The target, a DUF1795 domain-containing protein from Planctomycetaceae: MSKTYASAGIQFIYPEDWELTEERGRDELTVSVNDGGTAQWSITLLREQPDPRHVLDQAVQAFREEYDELDIDESTLDLADQPALAVDLDFACFELLNSAFLRAFSVPGRTVLVLYQMTDHELEFLEPIFEAINSSLKIESAGD

The starting design, a 92-residue minibinder: DDLEKKMEKLQKKMKKFMKKFKKKYGGDDEFDEDFQKEFEKDFADVMKDIFDIMKDLKDEDEDKKDPKMRILRKYLFKAIHLKIRFDLSQNR

The two are predicted to dock like this:
Amino acid sequence: MSKTYASAGIQFIYPEDWELTEERGRDELTVSVNDGGTAQWSITLLREQPDPRHVLDQAVQAFREEYDELDIDESTLDLADQPALAVDLDFACFELLNSAFLRAFSVPGRTVLVLYQMTDHELEFLEPIFEAINSSLKIESAGD
Amino acid sequence: DDLEKKMEKLQKKMKKFMKKFKKKYGGDDEFDEDFQKEFEKDFADVMKDIFDIMKDLKDEDEDKKDPKMRILRKYLFKAIHLKIRFDLSQNR
């Protein structure tokens, strides 16, 4: 069963029993959903419209500074009905493999960053959930 | 026990760290130089505590280790996520 978030020109569906947080800043809006454990999916809207490549590079650098061996796989894919730059990160954290997924793209008036994470133990269970959230994501132009 | 106390202390630090960011983030002011310095210090402190506790856990029994590692991984992700958002706000 699912809930719908619809505000600030973004809409997505997420599991009913996940918790949603919304943090509004001067030039940023971040909406996150999490299962109370390690699973988290978040979207950040940046009103100053930084280049999506720069956004991804800064985000990857934050992981790189904390993890010695970070596997980085860059690609492009469709998200919210448009092309997105994508980075998939794989890293070990004390004997457990983790994956983080970053997607960035521009819409009129905003730059978007989507970030989500799971562990290898959760992969079969969480991957369909994150794909459903991603597939449901809709974004309207700034000012909506 | 010593490990449980470290986890409780970390939880309080994480709560305080996130609260400070949320308060400044939700205000009208840009992140000033004092907040930037405080954030960097708090982030480094939290990350150090997380990794120190993870290091202490590597020899524990699986049933004791797994619940705590799950919490620590959650805190790592939350801290890194805040760092990303902080860095993006500073790229001006």
């Amino acid at each position: 069963m699912s809930k719908t978030y619809a505000s600030a020109g973004i809409q997505f569906i997420y599991p009913e029993d996940w918790e949603l947080t919304e943090e509004r800043g001067r030039d940023e809006l971040t909406v996150s959903v999490n299962d109370g454990g390690t699973a988290q999916w978040s979207i950040t809207l940046l009103r100053e419209q930084p280049d999506p490549r720069h956004v991804l590079d800064q985000a990857v650098q934050a992981f790189r500074e904390e993890y010695d061996e970070l596997d980085i796989d860059e690609s492009t894919l469709d998200l919210a009905d448009q092309p997105a730059l994508a980075v998939d990160l794989d890293f070990a954290c004390f004997e457990l493999l983790n994956s983080a997924f970053l997607r960035a793209f521009s819409v009129p008036g905003r730059t978007v960053l989507v970030l989500y994470q799971m562990t290898d133990h959760e992969l079969e269970f969480l991957e369909p959930i994150f794909e459903a959230i991603n597939s449901s994501l809709k974004i309207e132009s700034a000012g909506d | 026990d010593d490990l449980e106390k470290k986890m409780e202390k970390l939880q309080k630090k994480m709560k305080k760290f996130m609260k400070k960011f949320k308060k400044k983030y939700g205000g009208d002011d840009e992140f000033d130089e004092d907040f930037q310095k405080e954030f960097e210090k708090d982030f480094a402190d939290v990350m150090k505590d997380i990794f120190d506790i993870m290091k202490d856990l590597k020899d524990e029994d699986e049933d004791k280790k797994d619940p705590k590692m799950r919490i620590l991984r959650k805190y790592l992700f939350k801290a890194i996520h805040l760092k990303i958002r902080f860095d993006l706000s500073q790229n001006r």

The site spanned a target helix and the neighboring strands. The binder's third helix lay along it, setting Phe77, Ile80, His81 and Ile84 against a largely hydrophobic surface that included target Ala59, Phe63, Tyr67 and Leu115. The binder's second helix covered target Glu66 and Phe94, while binder Arg85 and Arg92 reached an acidic edge formed by target Glu23, Glu28 and Glu48. All structures and binding outcomes here came from computation, with nothing measured experimentally. Each variant was made from the baseline, meaning the best binder so far, and compared with it.

The first variant changed lysine 83 to tyrosine and arginine 92 to isoleucine, and predicted affinity decreased sharply. Position 83, on the third helix, only grazed target Ala62 and Glu65 with either side chain. At the binder's C-terminus, Ile92 still rested against target Glu48 but could not keep the arginine's salt bridge. A hydrophobic group beside a carboxylate may have been unfavorable, but the contacts did not show which mutation caused so large a drop.

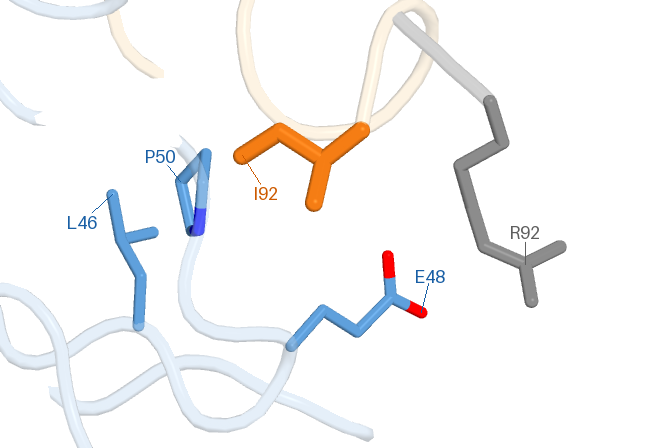
Arginine 92 to isoleucine near target Leu46, Glu48 and Pro50, with the old side chain in gray, the new one in orange and target residues in blue. Only one of the repeated predictions is pictured each time, with dashes for its possible hydrogen bonds; the discussion ignores those that don't recur across predictions.

Changing methionine 47 to isoleucine left computed binding about the same. Both side chains leaned on target Glu66 from the second helix, so a branched hydrophobic residue apparently served as well as a flexible one. Elsewhere, the salt bridge from binder Lys65 to target Glu95 disappeared without an evident net cost.

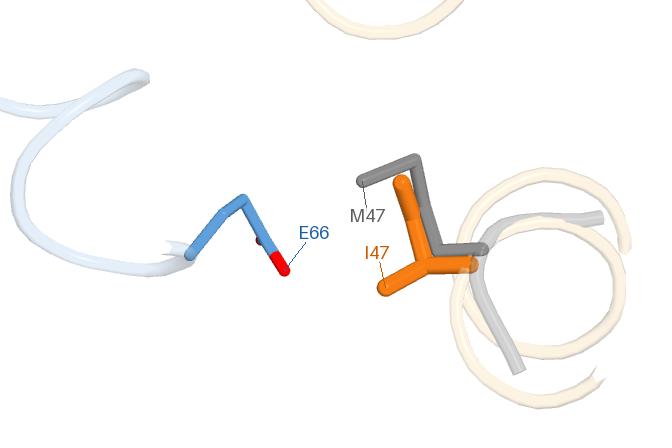
Methionine 47 to isoleucine, beside target Glu66.

Glutamate 30 to tyrosine, together with methionine 69 to leucine, had a neutral predicted effect. In its binder loop, Tyr30 lay against target Arg26 as the glutamate had. The shorter Leu69 only brushed target Phe94, and binder Phe51 also lost its contact with that ring, suggesting some slack in the packing there.

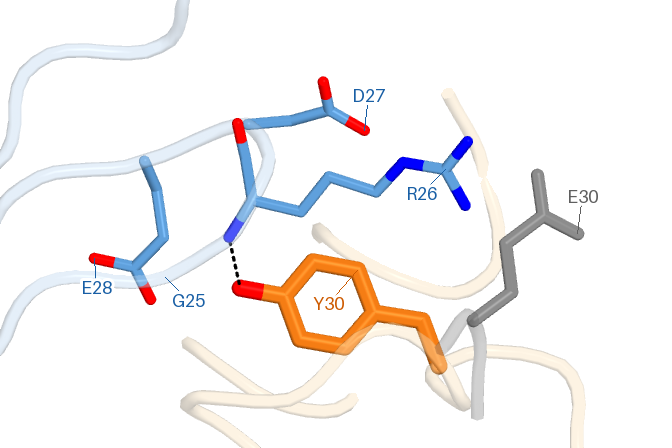
Glutamate 30 to tyrosine, with target Gly25, Arg26, Asp27 and Glu28.

With lysine 78 to methionine, predicted affinity hardly moved. The lysine, on the third helix, had made only glancing contact with target Gln40, and methionine found no lasting partner. Removing the charge seemed to matter little at this peripheral position.

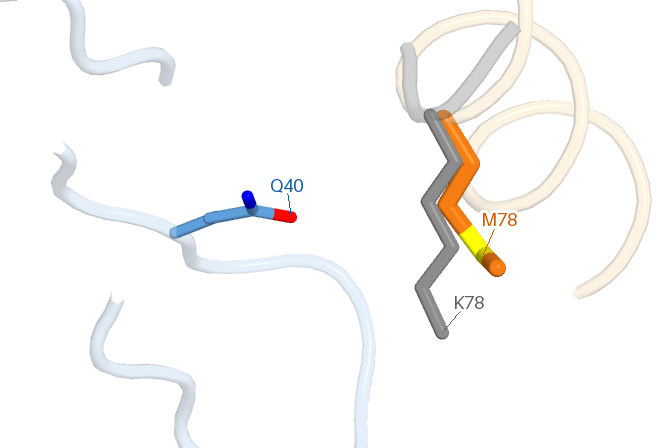
Lysine 78 to methionine, near target Gln40.

Mutating phenylalanine 77 to serine was predicted to weaken binding. The ring had reached from the third helix onto target Gln40, Leu115 and Gln117, whereas serine merely skimmed target Thr38, Gln40 and Gln117. The likely cost was the loss of a broad nonpolar surface covering the strands. A new hydrogen bond from binder Lys74 to the backbone of target Gly36 did not make up for it.

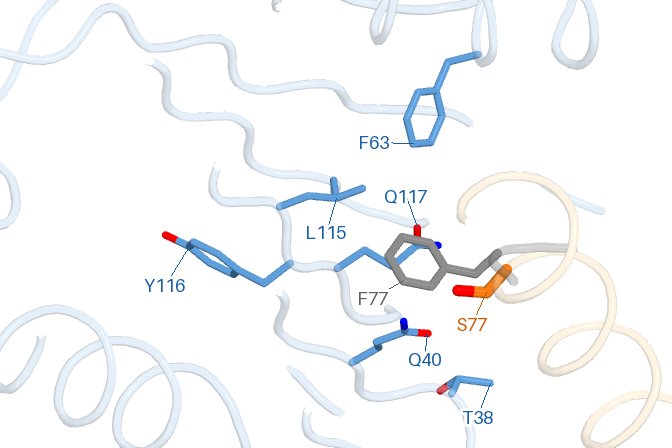
Phenylalanine 77 to serine, among target Thr38, Gln40, Phe63, Leu115 and Gln117.

The next variant combined tyrosine 25 to glutamate with isoleucine 80 to phenylalanine, and computed binding went far down. Tyr25, on the first helix, had hydrogen-bonded to target Glu28, and its replacement put a negative charge beside that carboxylate. Phe80 kept the contacts with target Phe63, Glu66 and Tyr67 and added Ala62, but binder His81 lost its hydrogen bond to target Gln40. Charge repulsion and crowding by the larger ring were both plausible causes, and this pair could not separate them.

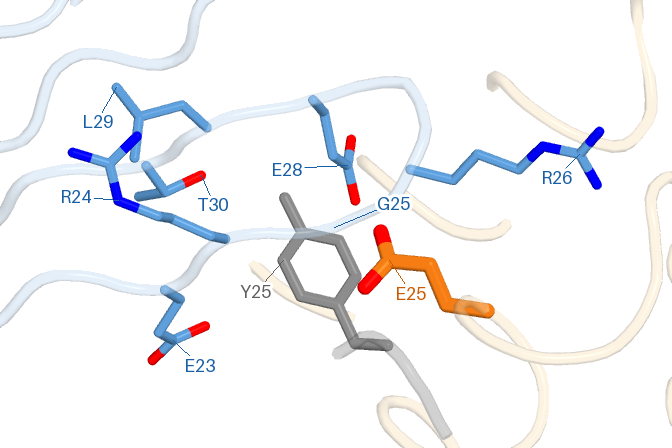
Tyrosine 25 to glutamate, facing target Glu23, Gly25, Glu28 and their neighbors.

Arginine 92 to asparagine made essentially no difference to predicted affinity. Asparagine stayed against target Glu48 without forming a salt bridge. That ion pair therefore looked dispensable, and its loss alone was unlikely to explain the earlier result with Tyr83 and Ile92 in the binder.

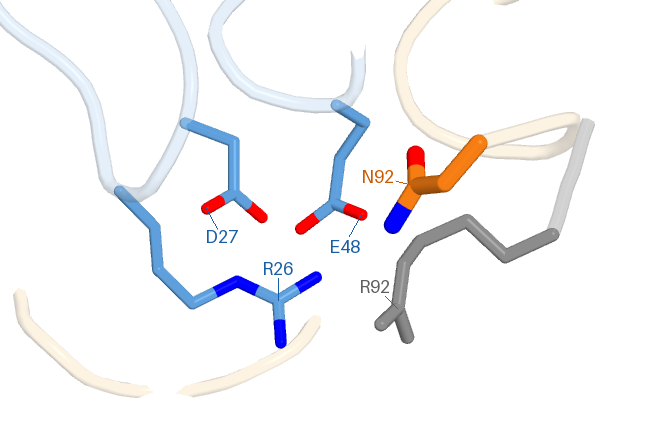
Arginine 92 to asparagine, with target Arg26, Asp27 and Glu48.

For phenylalanine 51 to aspartate plus arginine 85 to glutamine, the predicted effect was strongly negative. On the second helix, Asp51 gave up the aromatic contact with target Phe94. Arg85 had formed salt bridges with target Glu23 and Glu28 and a hydrogen bond to Thr30, while the neutral glutamine managed only a hydrogen bond to Glu23. Binder Phe77 also shifted off target Gln40 and Leu115. Losing a positive charge at the acidic edge probably hurt, though an acid beside the hydrophobic patch could have too.

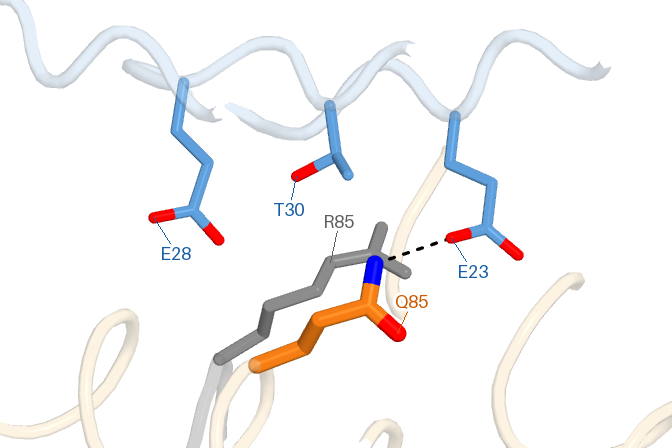
Arginine 85 to glutamine, opposite target Glu23, Glu28 and Thr30.

Computed binding held steady after changing lysine 74 to arginine. The lysine had sat loosely by target Gly36, Gly37 and Thr38, and arginine donated a hydrogen bond to the Gly36 backbone. Such bonds compete with water and may add little, and the salt bridge between binder Lys65 and target Glu95 was lost at the same time.

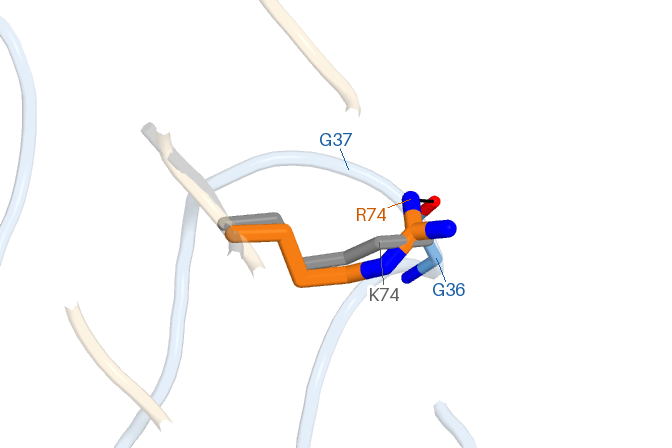
Lysine 74 to arginine, beside target Gly36 and Gly37.

Pairing lysine 74 to arginine with arginine 92 to glutamine also left predicted affinity near the baseline. Arg74 again bonded to the backbone of target Gly36, this time touching Gly37 as well. Gln92 lay against target Glu48 and Pro50 with no salt bridge, further evidence that a neutral polar residue sufficed at the binder's terminus.

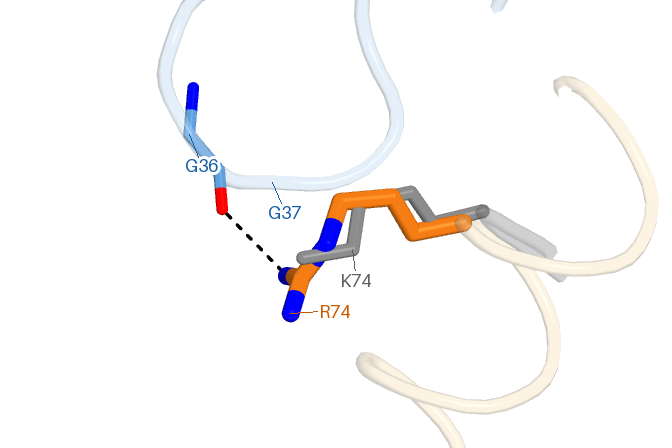
Lysine 74 to arginine in the paired variant, with target Gly36 and Gly37.

Tyrosine 25 to tryptophan was predicted neither to strengthen nor to weaken binding. Tryptophan preserved both the packing against target Gly25 and Glu28 and the hydrogen bond to Glu28. Unlike the glutamate tried earlier, it offered what tyrosine did, an aromatic face with a hydrogen bond donor, which probably explained the tolerance.

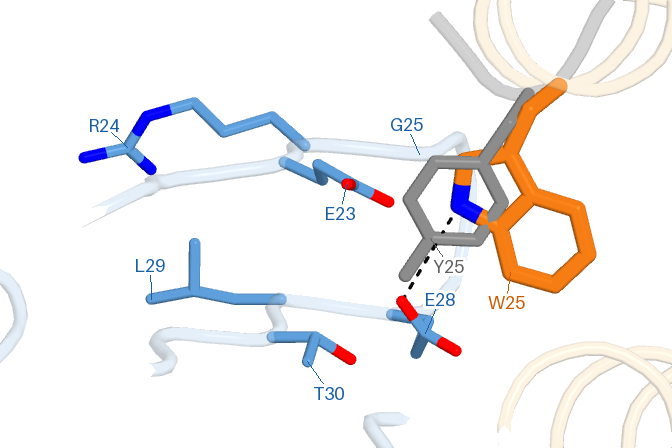
Tyrosine 25 to tryptophan, alongside target Glu23, Gly25, Glu28 and Thr30.

A variant carrying arginine 70 to lysine and phenylalanine 77 to tyrosine showed no clear change in computed binding. Position 70 remained at the fringe of target Thr38. Tyr77 kept target Gln117, exchanged Gln40 and Leu115 for Thr38, and used its hydroxyl to bond with target Asn98. Set beside the serine result, this suggested that a large ring mattered more at binder position 77 than its exact partners.

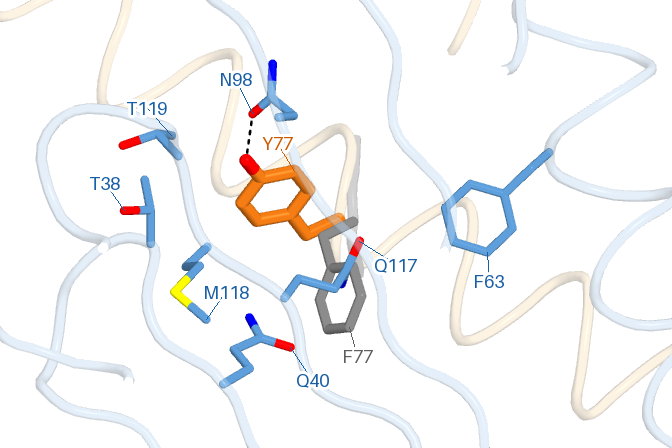
Phenylalanine 77 to tyrosine, among target Thr38, Gln40, Phe63, Asn98 and Gln117.

With phenylalanine 43 to tyrosine and lysine 74 to serine, predicted affinity increased. Tyr43 retained the ring's packing against target Glu66 from the second helix and added a hydrogen bond to it, a natural pairing of hydroxyl and carboxylate. The small Ser74 settled against target Thr38 and bonded to the Gly37 backbone, while binder Phe77 gained contact with target Tyr116. Either mutation could have supplied the benefit, since neither was tested alone. Both were carried into the new baseline.

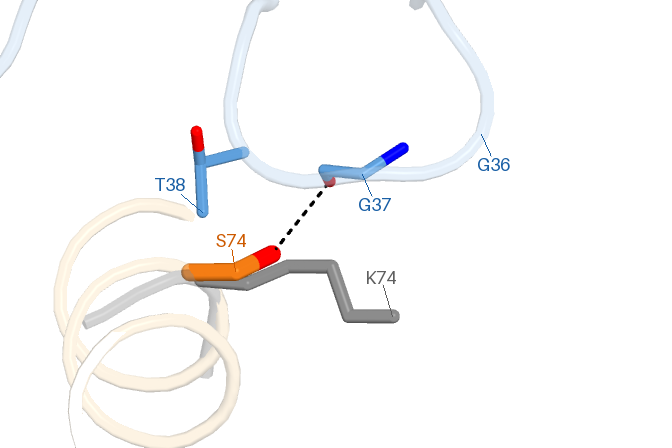
Lysine 74 to serine, next to target Gly36, Gly37 and Thr38.

On that background, methionine 69 to tyrosine and isoleucine 84 to tyrosine were predicted to weaken binding greatly. Tyr69 lost the methionine's contact with target Phe94 and found no steady substitute. Ile84 had fitted against target Ala59, Ala62 and Phe63, whereas Tyr84 kept Ala59 and reached toward target Leu113 and Leu115. Binder Phe77 came away from target Gln40 and Leu115. The bulky Tyr84 may have disturbed the central packing, although the loss at position 69 could also have contributed.

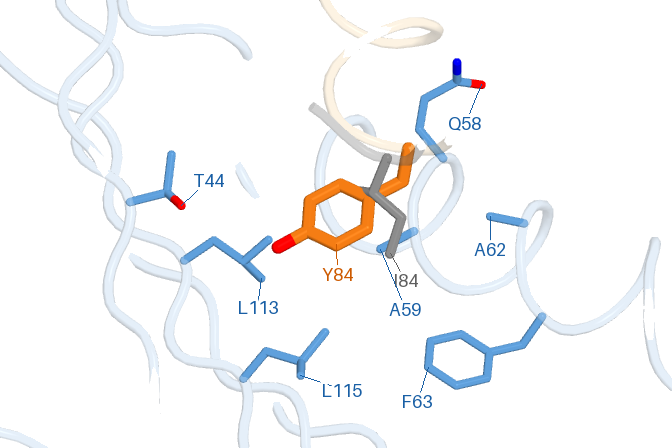
Isoleucine 84 to tyrosine, surrounded by target Ala59, Ala62, Phe63, Leu113 and Leu115.

Arginine 73 to asparagine came next, and computed binding went up. Asparagine kept the contact with target Leu96 and added a hydrogen bond to target Asn98. Its short amide, able both to donate and to accept, seemed better matched to that neutral polar partner than the long, charged arginine. The gain came despite the loss of hydrogen bonds from binder Ser74 to target Gly37 and from binder His81 to target Ser42. Asn73 joined Tyr43 and Ser74 in the baseline.

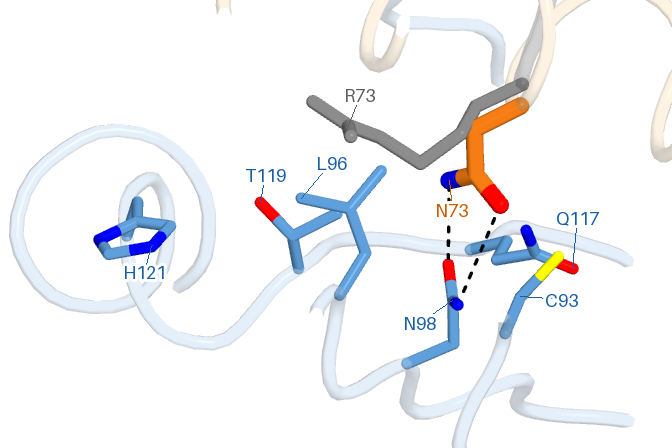
Arginine 73 to asparagine, with target Cys93, Leu96, Asn98, Gln117 and Thr119.

The predicted effect of lysine 78 to glutamine was negligible. In this baseline the lysine hydrogen-bonded to target Gln40, which glutamine scarcely reached. As with the earlier methionine, the position appeared to contribute little.

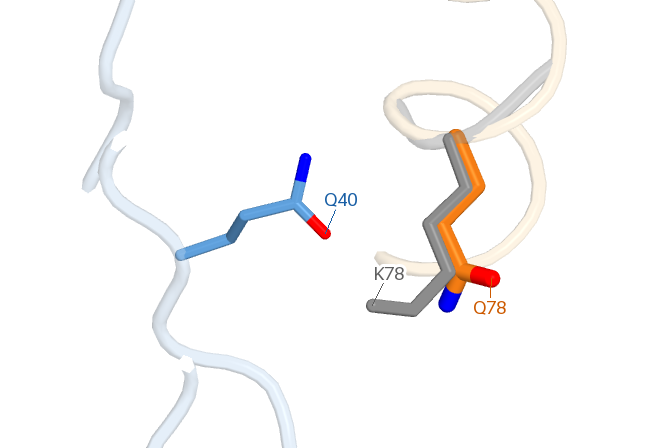
Lysine 78 to glutamine, near target Gln40.

Changing leucine 88 to isoleucine kept predicted affinity roughly level. Near the end of the third helix, the side chain moved from target Val55 and Gln58 to Leu46, and binder Asp87 gained a backbone hydrogen bond with target Gln58. One hydrophobic contact seemed to stand in for another.

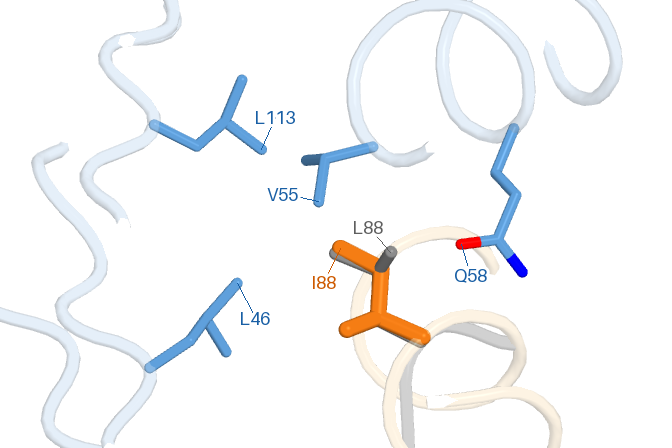
Leucine 88 to isoleucine, among target Leu46, Val55, Gln58 and Leu113.

Asparagine 91 to threonine left computed binding about where it was. In the binder's terminal loop, asparagine had only light contact with target His54 and Gln58, and threonine just grazed His54, so there was apparently little to lose.

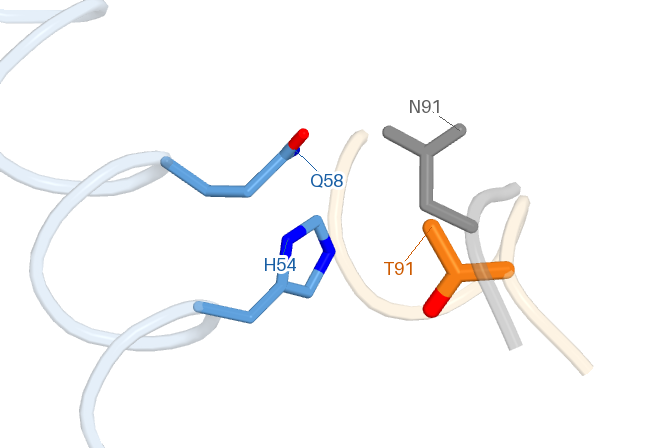
Asparagine 91 to threonine, beside target His54 and Gln58.

The best design overall carried phenylalanine 43 to tyrosine, arginine 73 to asparagine and lysine 74 to serine. Its predicted binding was far stronger than that of the starting design, and its interface was modelled with confidence.

Its sequence: DDLEKKMEKLQKKMKKFMKKFKKKYGGDDEFDEDFQKEFEKDYADVMKDIFDIMKDLKDEDEDKKDPKMRILNSYLFKAIHLKIRFDLSQNR

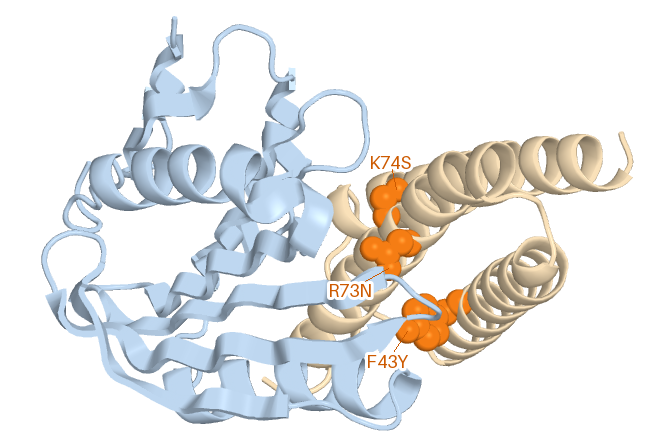
The whole final complex, with the target in pale blue, the binder in pale orange and the side chains that differ from the start as orange spheres.

For this target, the predictions favored a hydrophobic center on the binder's third helix: an aromatic ring at 77 over the target strands, and isoleucines at 80 and 84 against the helix bearing target Phe63. Around it they favored neutral hydrogen-bonding groups, most clearly Asn73 facing target Asn98 and, as a pair, Tyr43 by target Glu66 and Ser74 by target Thr38. The best design also kept Arg85 and an aromatic donor at 25 facing the target's acidic edge, with nonpolar side chains such as Met54 and Met69 over target Phe94. Binder positions 47, 78, 88 and 91 tolerated the replacements tried, and 92 accepted neutral amides.

The clearest thing to avoid was shrinking binder position 77 to a small polar residue. The predictions also argued against larger rings at 80 or 84, acids at 25 or 51, loss of the charge at 85, tyrosine at 69, and Tyr83 with Ile92, although each of those warnings came from paired mutations whose separate effects remained unknown.